A nanobody against a Solanaceae ubiquitin-like domain

The surface this nanobody covers on its target, a ubiquitin-like domain-containing protein from Solanaceae, comprises an exposed β-strand, the neighbouring end of a helix and the loops beside them. Aromatic and aliphatic side chains lie between strand and helix, with charged groups around the rim.

Target sequence: MAGGPRIRIKVESPTSKFYTEVRGNSTVKELMKIIIKVWGDEYMSVYHKSTKMKSDQPLSAYHIKDGSIVKIKIFAEPPDEPPQRPTWTRQPLASGHST

Starting nanobody: QVQLQESGGGLVMTGGSLRLSCAVSGRTFSIILLAWFRQAPGKEREFVSGMSADGLIWYSADSVKDRFTISRDKTKNTVYLQMNSLKPEDTAVYYCAAIVRGRFPKLDDEKDYNYWGQGTQVTVSS

Computed backbone of the complex, before any changes:
Amino acid sequence: MAGGPRIRIKVESPTSKFYTEVRGNSTVKELMKIIIKVWGDEYMSVYHKSTKMKSDQPLSAYHIKDGSIVKIKIFAEPPDEPPQRPTWTRQPLASGHST
Amino acid sequence: QVQLQESGGGLVMTGGSLRLSCAVSGRTFSIILLAWFRQAPGKEREFVSGMSADGLIWYSADSVKDRFTISRDKTKNTVYLQMNSLKPEDTAVYYCAAIVRGRFPKLDDEKDYNYWGQGTQVTVSS
């Protein structure tokens, strides 16, 4: 699976800072999956320089490169997205199951 | 239950290197984060370096980020702290710690770590 060179980015939350490595052509969703492994399946938004990043876009669309800082904001429920209840191809919102 | 046991401490000269090991046993699949903390005489325990169990996330205190490297060996359930360019101010008891539960833990806050080893002494002489 080709994905371009790996870049190291700093991720900042209100309470914590850490580094991770992603490919330059990784999507925002792929970055969010890494973060979720540590913090669970909470709802979050990710930002670069105050710009909210869309999950289906590549990090490069937001000029993310080696050394960039990505900030996250955490919500108790899905942020400003329509509910995805139907069975067609759209991904559903989180199931509401909490662990 | 998770059990942690540190080893590899000792006496080393300034400028030297040392590798600490933390053997992890018990319900190791439940571990989210692993970290090293240290406590020098007369000081509060402080964060040194940590990583996620899958190795995809890491973080280090600024005072050590260019000299210490955290790593792991999944096949041995062992976490390492490679300490290079040691200074007298690195003298401390080093503790391995783990998080197995928590919602958005503070990665460098000892209060969020559920399990702790007994510590291993590192002494850096001039």
């Amino acid at each position: 699976m080709a994905g371009g060179p790996r870049i190291r980015i700093k991720v900042e939350s209100p309470t914590s800072k850490f580094y991770t490595e992603v490919r330059g052509n990784s999507t925002v969703k792929e970055l969010m999956k890494i973060i979720i492994k540590v913090w669970g399946d909470e709802y979050m938004s990710v930002y670069h320089k105050s710009t909210k990043m869309k999950s289906d876009q590549p990090l490069s669309a937001y000029h993310i490169k080696d050394g960039s800082i990505v900030k996250i904001k955490i919500f108790a429920e899905p942020p400003d997205e329509p509910p995805q209840r139907p069975t067609w191809t759209r991904q559903p919102l989180a199931s509401g199951h909490s662990t | 239950q998770v059990q942690l046991q540190e080893s590899g401490g000792g006496l080393v000269m300034t400028g030297g290197s040392l590798r600490l090991s933390c053997a992890v046993s018990g319900r190791t699949f439940s571990i989210i984060l692993l970290a090293w903390f240290r406590q020098a005489p007369g000081k509060e325990r402080e964060f040194v370096s940590g990583m996620s169990a899958d190795g995809l996330i890491w973080y280090s205190a600024d005072s050590v980020k260019d000299r210490f490297t955290i790593s792991r060996d999944k096949t041995k359930n062992t976490v390492y702290l490679q300490m290079n360019s040691l200074k007298p101010e690195d003298t401390a008891v080093y503790y391995c710690a783990a998080i197995v539960r928590g919602r958005f833990p503070k990665l460098d806050d000892e209060k969020d770590y559920n399990y702790w080893g007994q510590g291993t002494q590192v002494t850096v002489s001039s």

Both chains are numbered sequentially, without an antibody numbering scheme. The nanobody's CDR2 lies along target residues F18 to E21 and reaches the helix, CDR3 spans the region from T15 to W39 and E42, and CDR1 touches V38. All structures and outcomes here are computed, and no affinity is measured. Every mutation is in the nanobody and is made on the template, the best design so far.

The first mutant, R103→N, replaces a CDR3 arginine that forms a salt bridge with the target's E42. It ranks level with the starting design, which remains the template. The asparagine only grazes target residues W39, E42 and H97, and the binder's L107 loses its packing against S16. The salt bridge appears dispensable in this background.

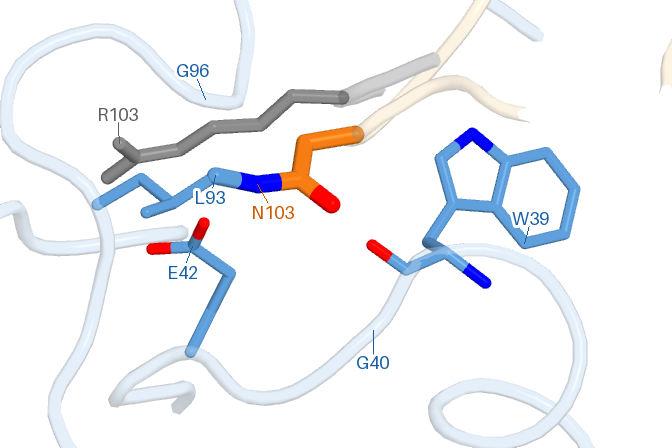
R103→N near target W39, G40 and E42, with the old binder laid onto the new pose; old side chains are gray, new ones orange and target residues blue. Only one of the repeated predictions is pictured each time, with dashes for its possible hydrogen bonds; the text goes by what most predictions agree on, which may be fewer bonds.

W58→V alters a CDR2 tryptophan that rests on the target's R8, Y19, T20 and E21 and shares a backbone hydrogen bond with Y19. The mutant scores far below the template and cannot be placed reliably. Valine probably covers too little of the strand to support this backbone pairing.

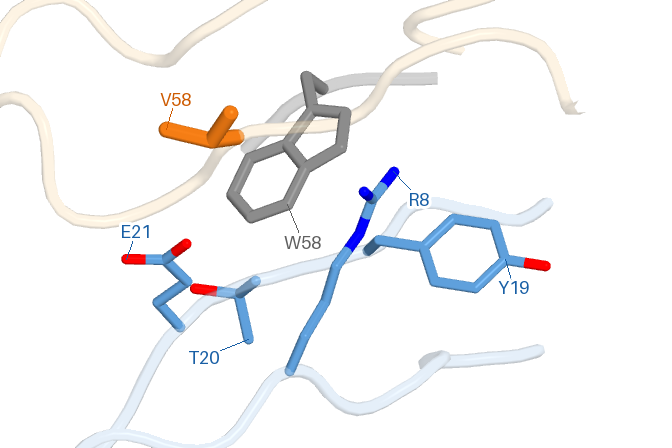
W58→V beside target R8, Y19, T20 and E21.

Next door, I57→E changes a side chain lying against the target's F18, I34 and V38. The modelled interface improves, and this mutant becomes the template. Glutamate keeps those contacts and adds a hydrogen bond to T20 and a salt bridge with K37. The binder's Y59 gains contact with Y19, while its I32, L33 and L56 lose their packing on the helix. Glutamate plausibly suits the site because its methylenes cover nonpolar surface while its carboxylate reaches polar partners.

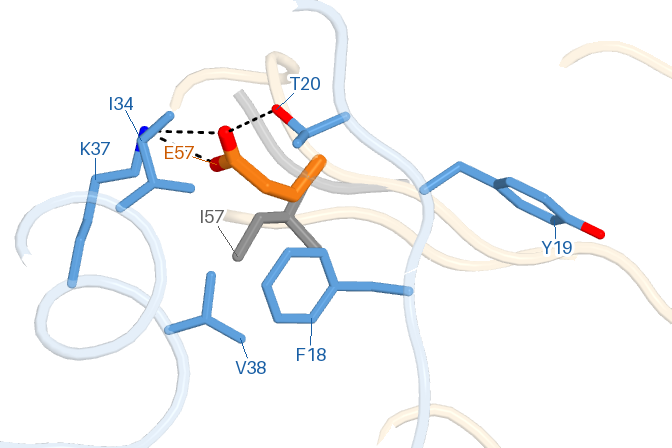
I57→E among target F18, T20, I34, K37 and V38.

G102→R/F104→L pairs two CDR3 positions: the glycine has no steady contact, and the phenylalanine leans on the target's W39 and I74. The result is a better predicted binder, and both mutations are carried forward. R102 also lacks a steady partner, whereas L104 lies against the target's E42 and makes a backbone hydrogen bond with W39. A smaller side chain may let the loop settle closer, although the two effects are not separated.

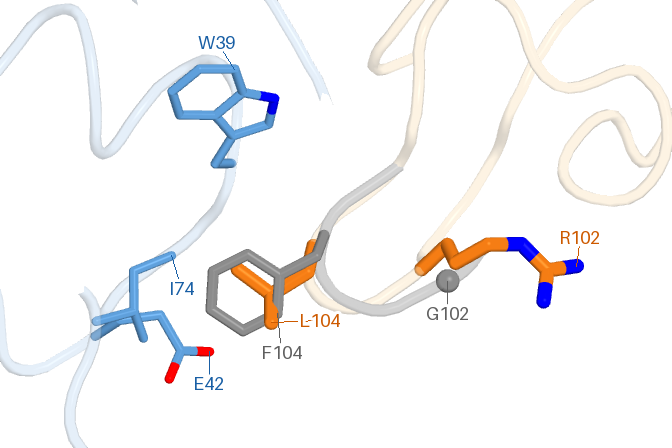
G102→R/F104→L with target W39, E42 and I74.

In L56→R/L107→P, the CDR2 leucine hydrogen-bonds through backbone to the target's T20, and the CDR3 leucine now only brushes S16, K17 and F18. This mutant ranks far worse, with no dependable binding geometry. Arginine may be repelled by the target's K37, or proline may distort CDR3.

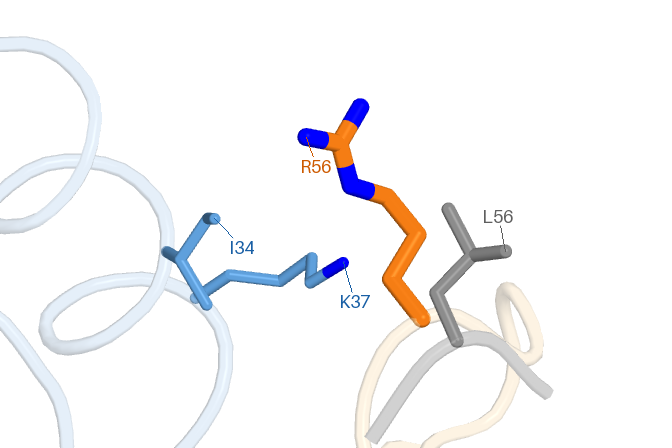
L56→R near target I34 and K37, laid onto the template's pose.

D54→W/L104→T exchanges a CDR2 aspartate paired with the target's K37 and the leucine that meets W39 and E42. The modelled interface deteriorates sharply, leaving the docking uncertain. Either a bulky ring in place of a charge partner or a short polar group in place of leucine could be responsible.

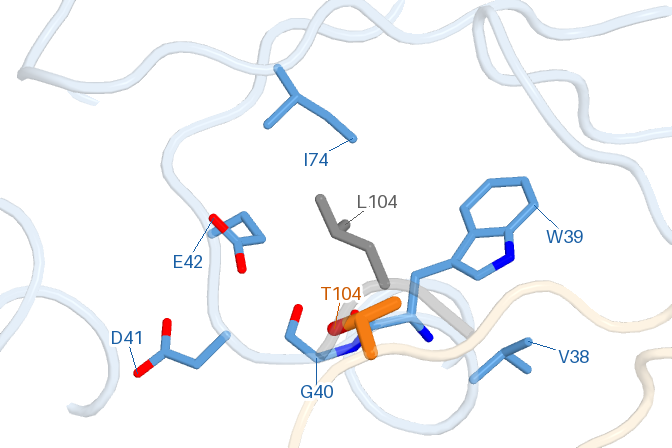
L104→T near target W39, E42 and I74, laid onto the template's pose.

Y59→E/K106→N changes a CDR2 tyrosine lying on the target's K17 and Y19, and a CDR3 lysine resting against T15 and S16. It scores far below the template and has no well-defined placement. Both replacements are smaller and may cover less surface, but neither can be blamed individually.

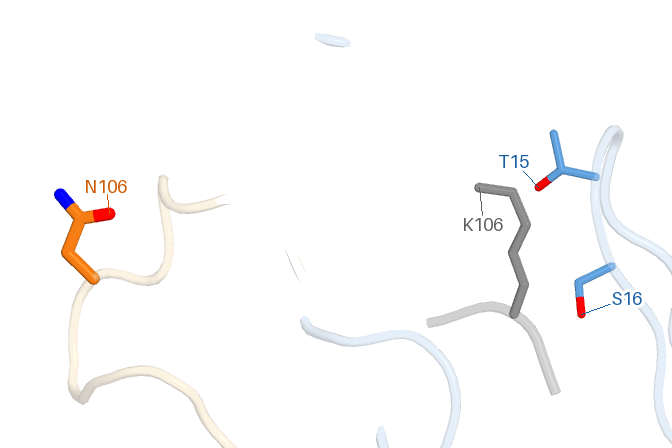
K106→N beside target T15 and S16, laid onto the template's pose.

W58→F/R103→H revisits the tryptophan on the target's strand and the arginine paired with its E42. The pair is predicted to destabilize the complex greatly, and no reliable arrangement emerges. Since the earlier loss of R103 was tolerated and that of W58 was not, the smaller ring at 58 is the likelier cause, though it is not tested alone.

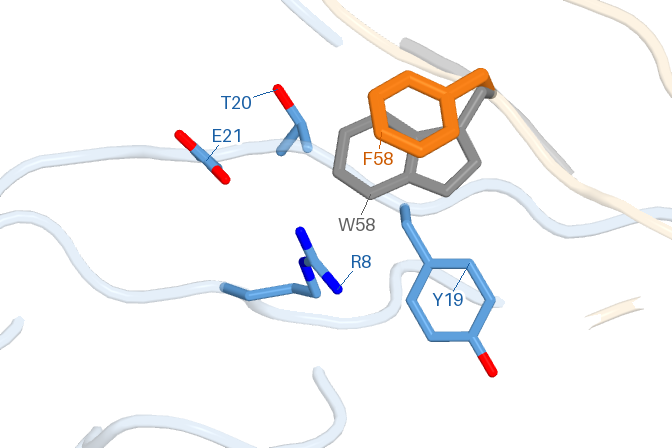
W58→F beside target R8, Y19, T20 and E21, laid onto the template's pose.

Y59→K alters only the tyrosine that contacts the target's K17 and Y19. It is a far poorer predicted binder, with an unresolved binding mode. Lysine gives up the flat ring and brings positive charge near the target's K10 and K17. The oppositely charged glutamate also appeared in a low-ranking mutant, so loss of the ring is the simpler common explanation.

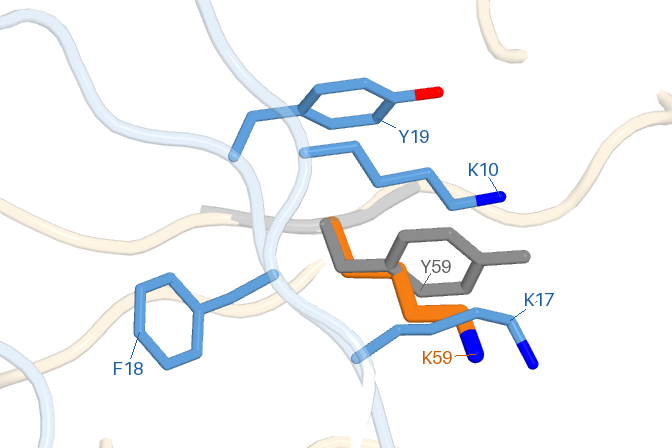
Y59→K near target K10, K17, F18 and Y19, laid onto the template's pose.

Y59→T/P105→N changes the same tyrosine and a CDR3 proline that sits against the target's W39 and hydrogen-bonds to it through backbone. The mutant ranks far worse. T59 bonds to the backbone of the target's K17 and touches F18, but N105 merely skims K37 to G40. The binder's D62 gains a salt bridge with K17 and its D108 a hydrogen bond to S16, while its D54 loses packing against K37 and its R103 the bridge to E42. The new polar contacts apparently cannot make up for a looser hold on the helix end.

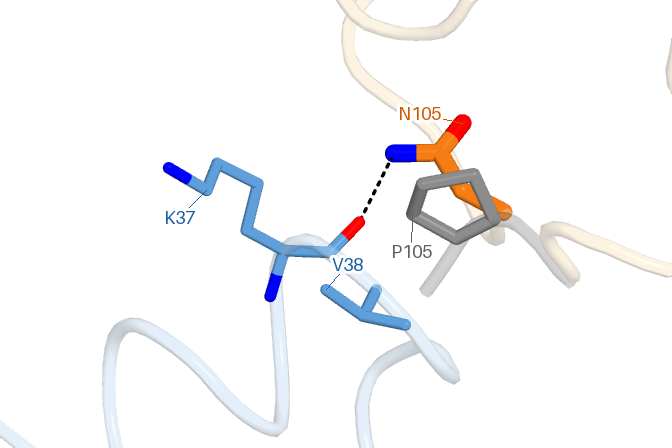
P105→N near target K37 and V38, with the old binder laid onto the new pose.

L104→I/P105→F replaces both CDR3 residues that hydrogen-bond to the target's W39. The modelled interface deteriorates severely, and the nanobody's position becomes uncertain. A β-branched residue at 104, or a large ring without proline's backbone constraint at 105, could upset this turn.

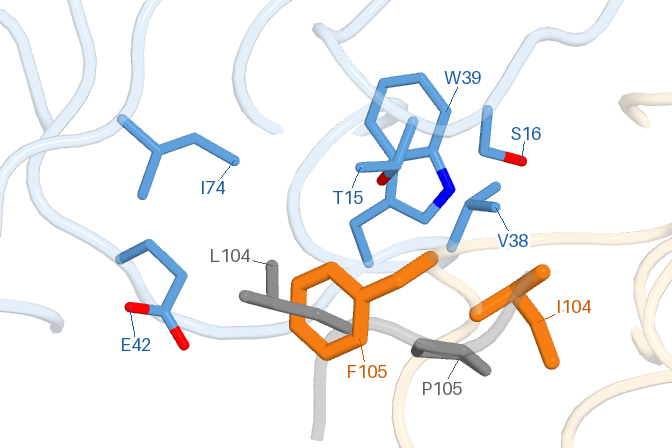
L104→I/P105→F near target V38, W39, E42 and I74, laid onto the template's pose.

E57→I/L104→F restores two starting residues, removing the glutamate bonded to the target's T20 and K37 and the leucine bonded to W39. It scores below the template. Those bonds disappear, although F104 touches E42 and I74 and the binder's I32, L33 and L56 return to the helix. Extra nonpolar contact seems not to compensate, and retaining R102 is not enough.

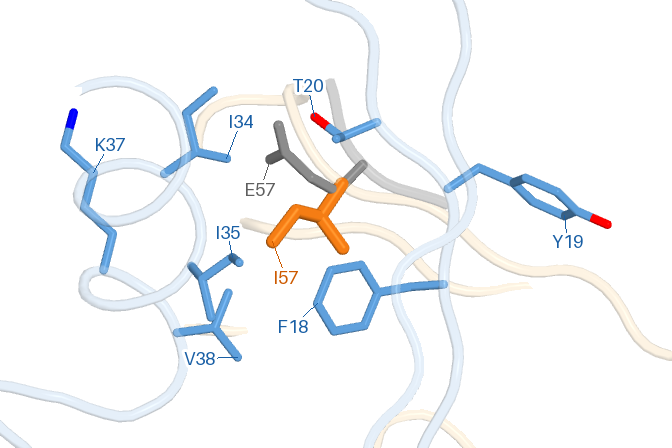
E57→I among target F18, T20, I34, K37 and V38.

P105→L changes only the proline against the target's W39. The mutant ranks far worse and yields no trustworthy model of the complex. Leucine is also nonpolar, so proline's compact shape and rigid backbone probably matter, in keeping with the asparagine and phenylalanine mutants.

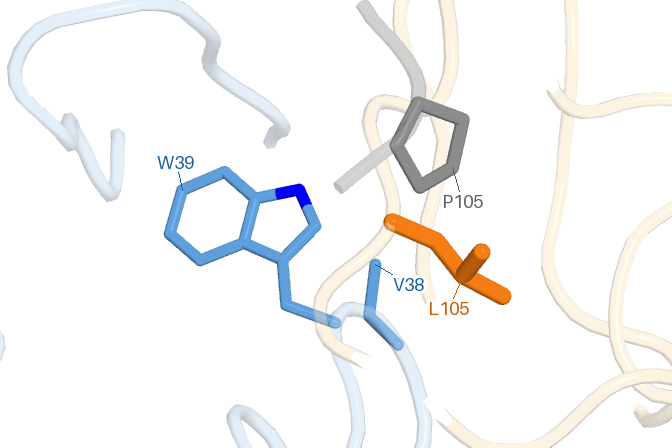
P105→L beside target V38 and W39.

D54→E/R103→H alters the binder's salt-bridge partners for the target's K37 and E42. It is predicted to destabilize the complex strongly, and the binding mode is unclear. Glutamate preserves the charge at 54, so its extra length may be at fault, but histidine at 103, present in an earlier low-ranking pair, is also a candidate.

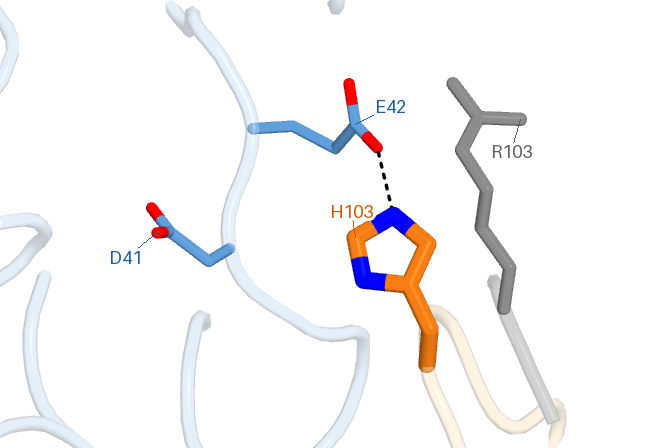
R103→H beside target D41 and E42.

S52→R enlarges a CDR2 serine that scarcely reaches the target's K37 and V38. This mutant scores far below the template, with no credible docked structure. Arginine would probably crowd the helix and place a positive charge beside K37.

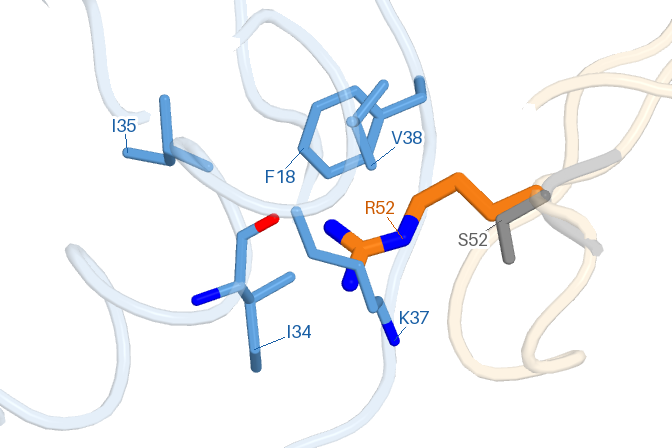
S52→R near target F18, I34, K37 and V38, laid onto the template's pose.

K106→R/L107→F changes the lysine against the target's T15 and S16 and the leucine that skims S16 to F18. The modelled interface improves, making this the new template. R106 keeps the lysine's contacts, F107 settles against the target's F18 and V38, and the binder's Y59 also gains contact with F18. The ring plausibly fills space between strand and helix, though the arginine may contribute too.

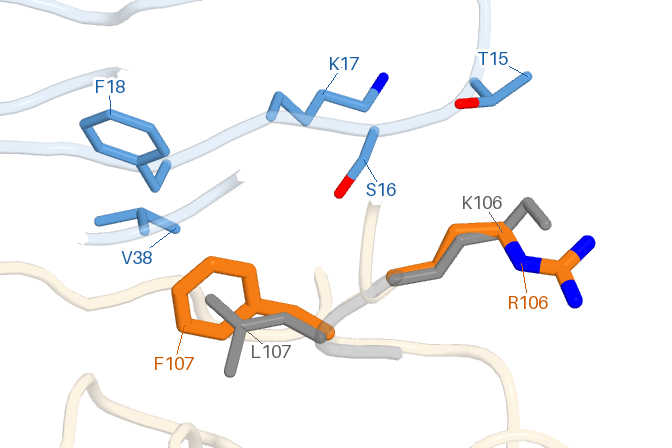
K106→R/L107→F with target T15, S16, K17, F18 and V38.

R106→I replaces that arginine beside the target's T15 and S16. It is a poorer predicted binder, so arginine stays. Isoleucine touches the same residues, but the binder's D54 and Y59 lose packing against K37 and F18, respectively. The local contacts do not explain this; a long polar side chain may simply suit this polar loop better.

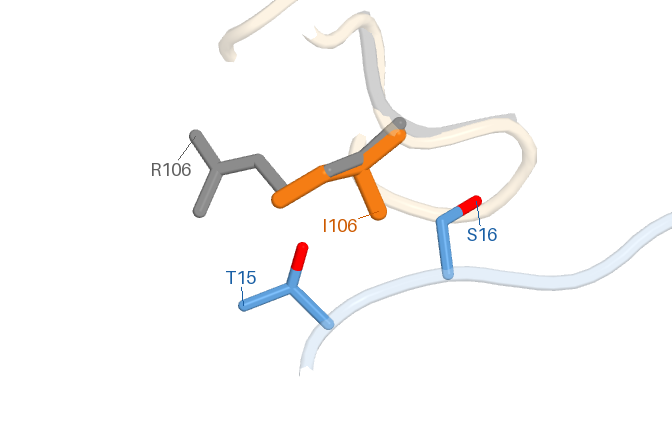
R106→I beside target T15 and S16.

The best design overall carries I57→E/G102→R/F104→L/K106→R/L107→F. It ranks far better than the starting nanobody, and its interface is predicted with confidence.

Final sequence: QVQLQESGGGLVMTGGSLRLSCAVSGRTFSIILLAWFRQAPGKEREFVSGMSADGLEWYSADSVKDRFTISRDKTKNTVYLQMNSLKPEDTAVYYCAAIVRRRLPRFDDEKDYNYWGQGTQVTVSS

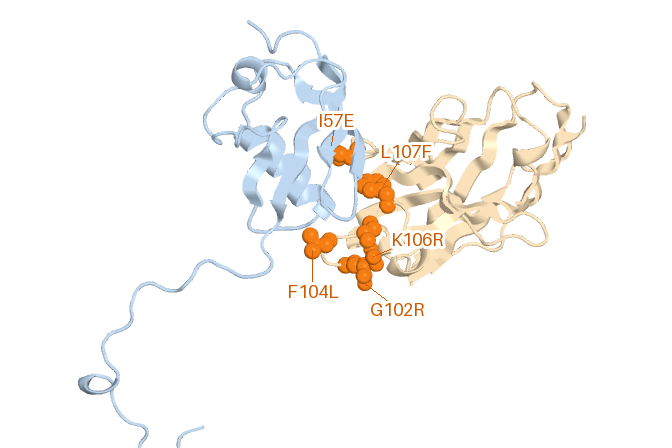
The final complex, with the target pale blue, the binder pale orange and side chains that differ from the start as orange spheres.

The predictions favor a binder that holds the target's strand and helix end together. In CDR2, this means tryptophan at 58 and tyrosine at 59 along the strand, glutamate at 57 reaching the target's T20 and K37, and aspartate at 54 also facing K37. In CDR3, they favor proline at 105 against the target's W39, preceded by leucine, and phenylalanine at 107 over F18 and V38, preceded by arginine rather than isoleucine. Support for D54, L104 and F107 comes only from paired mutations, and the salt bridge from R103 was expendable in the starting design. The changes to avoid are shrinking the CDR2 aromatics, replacing P105, and putting a bulky positive side chain near the target's K37.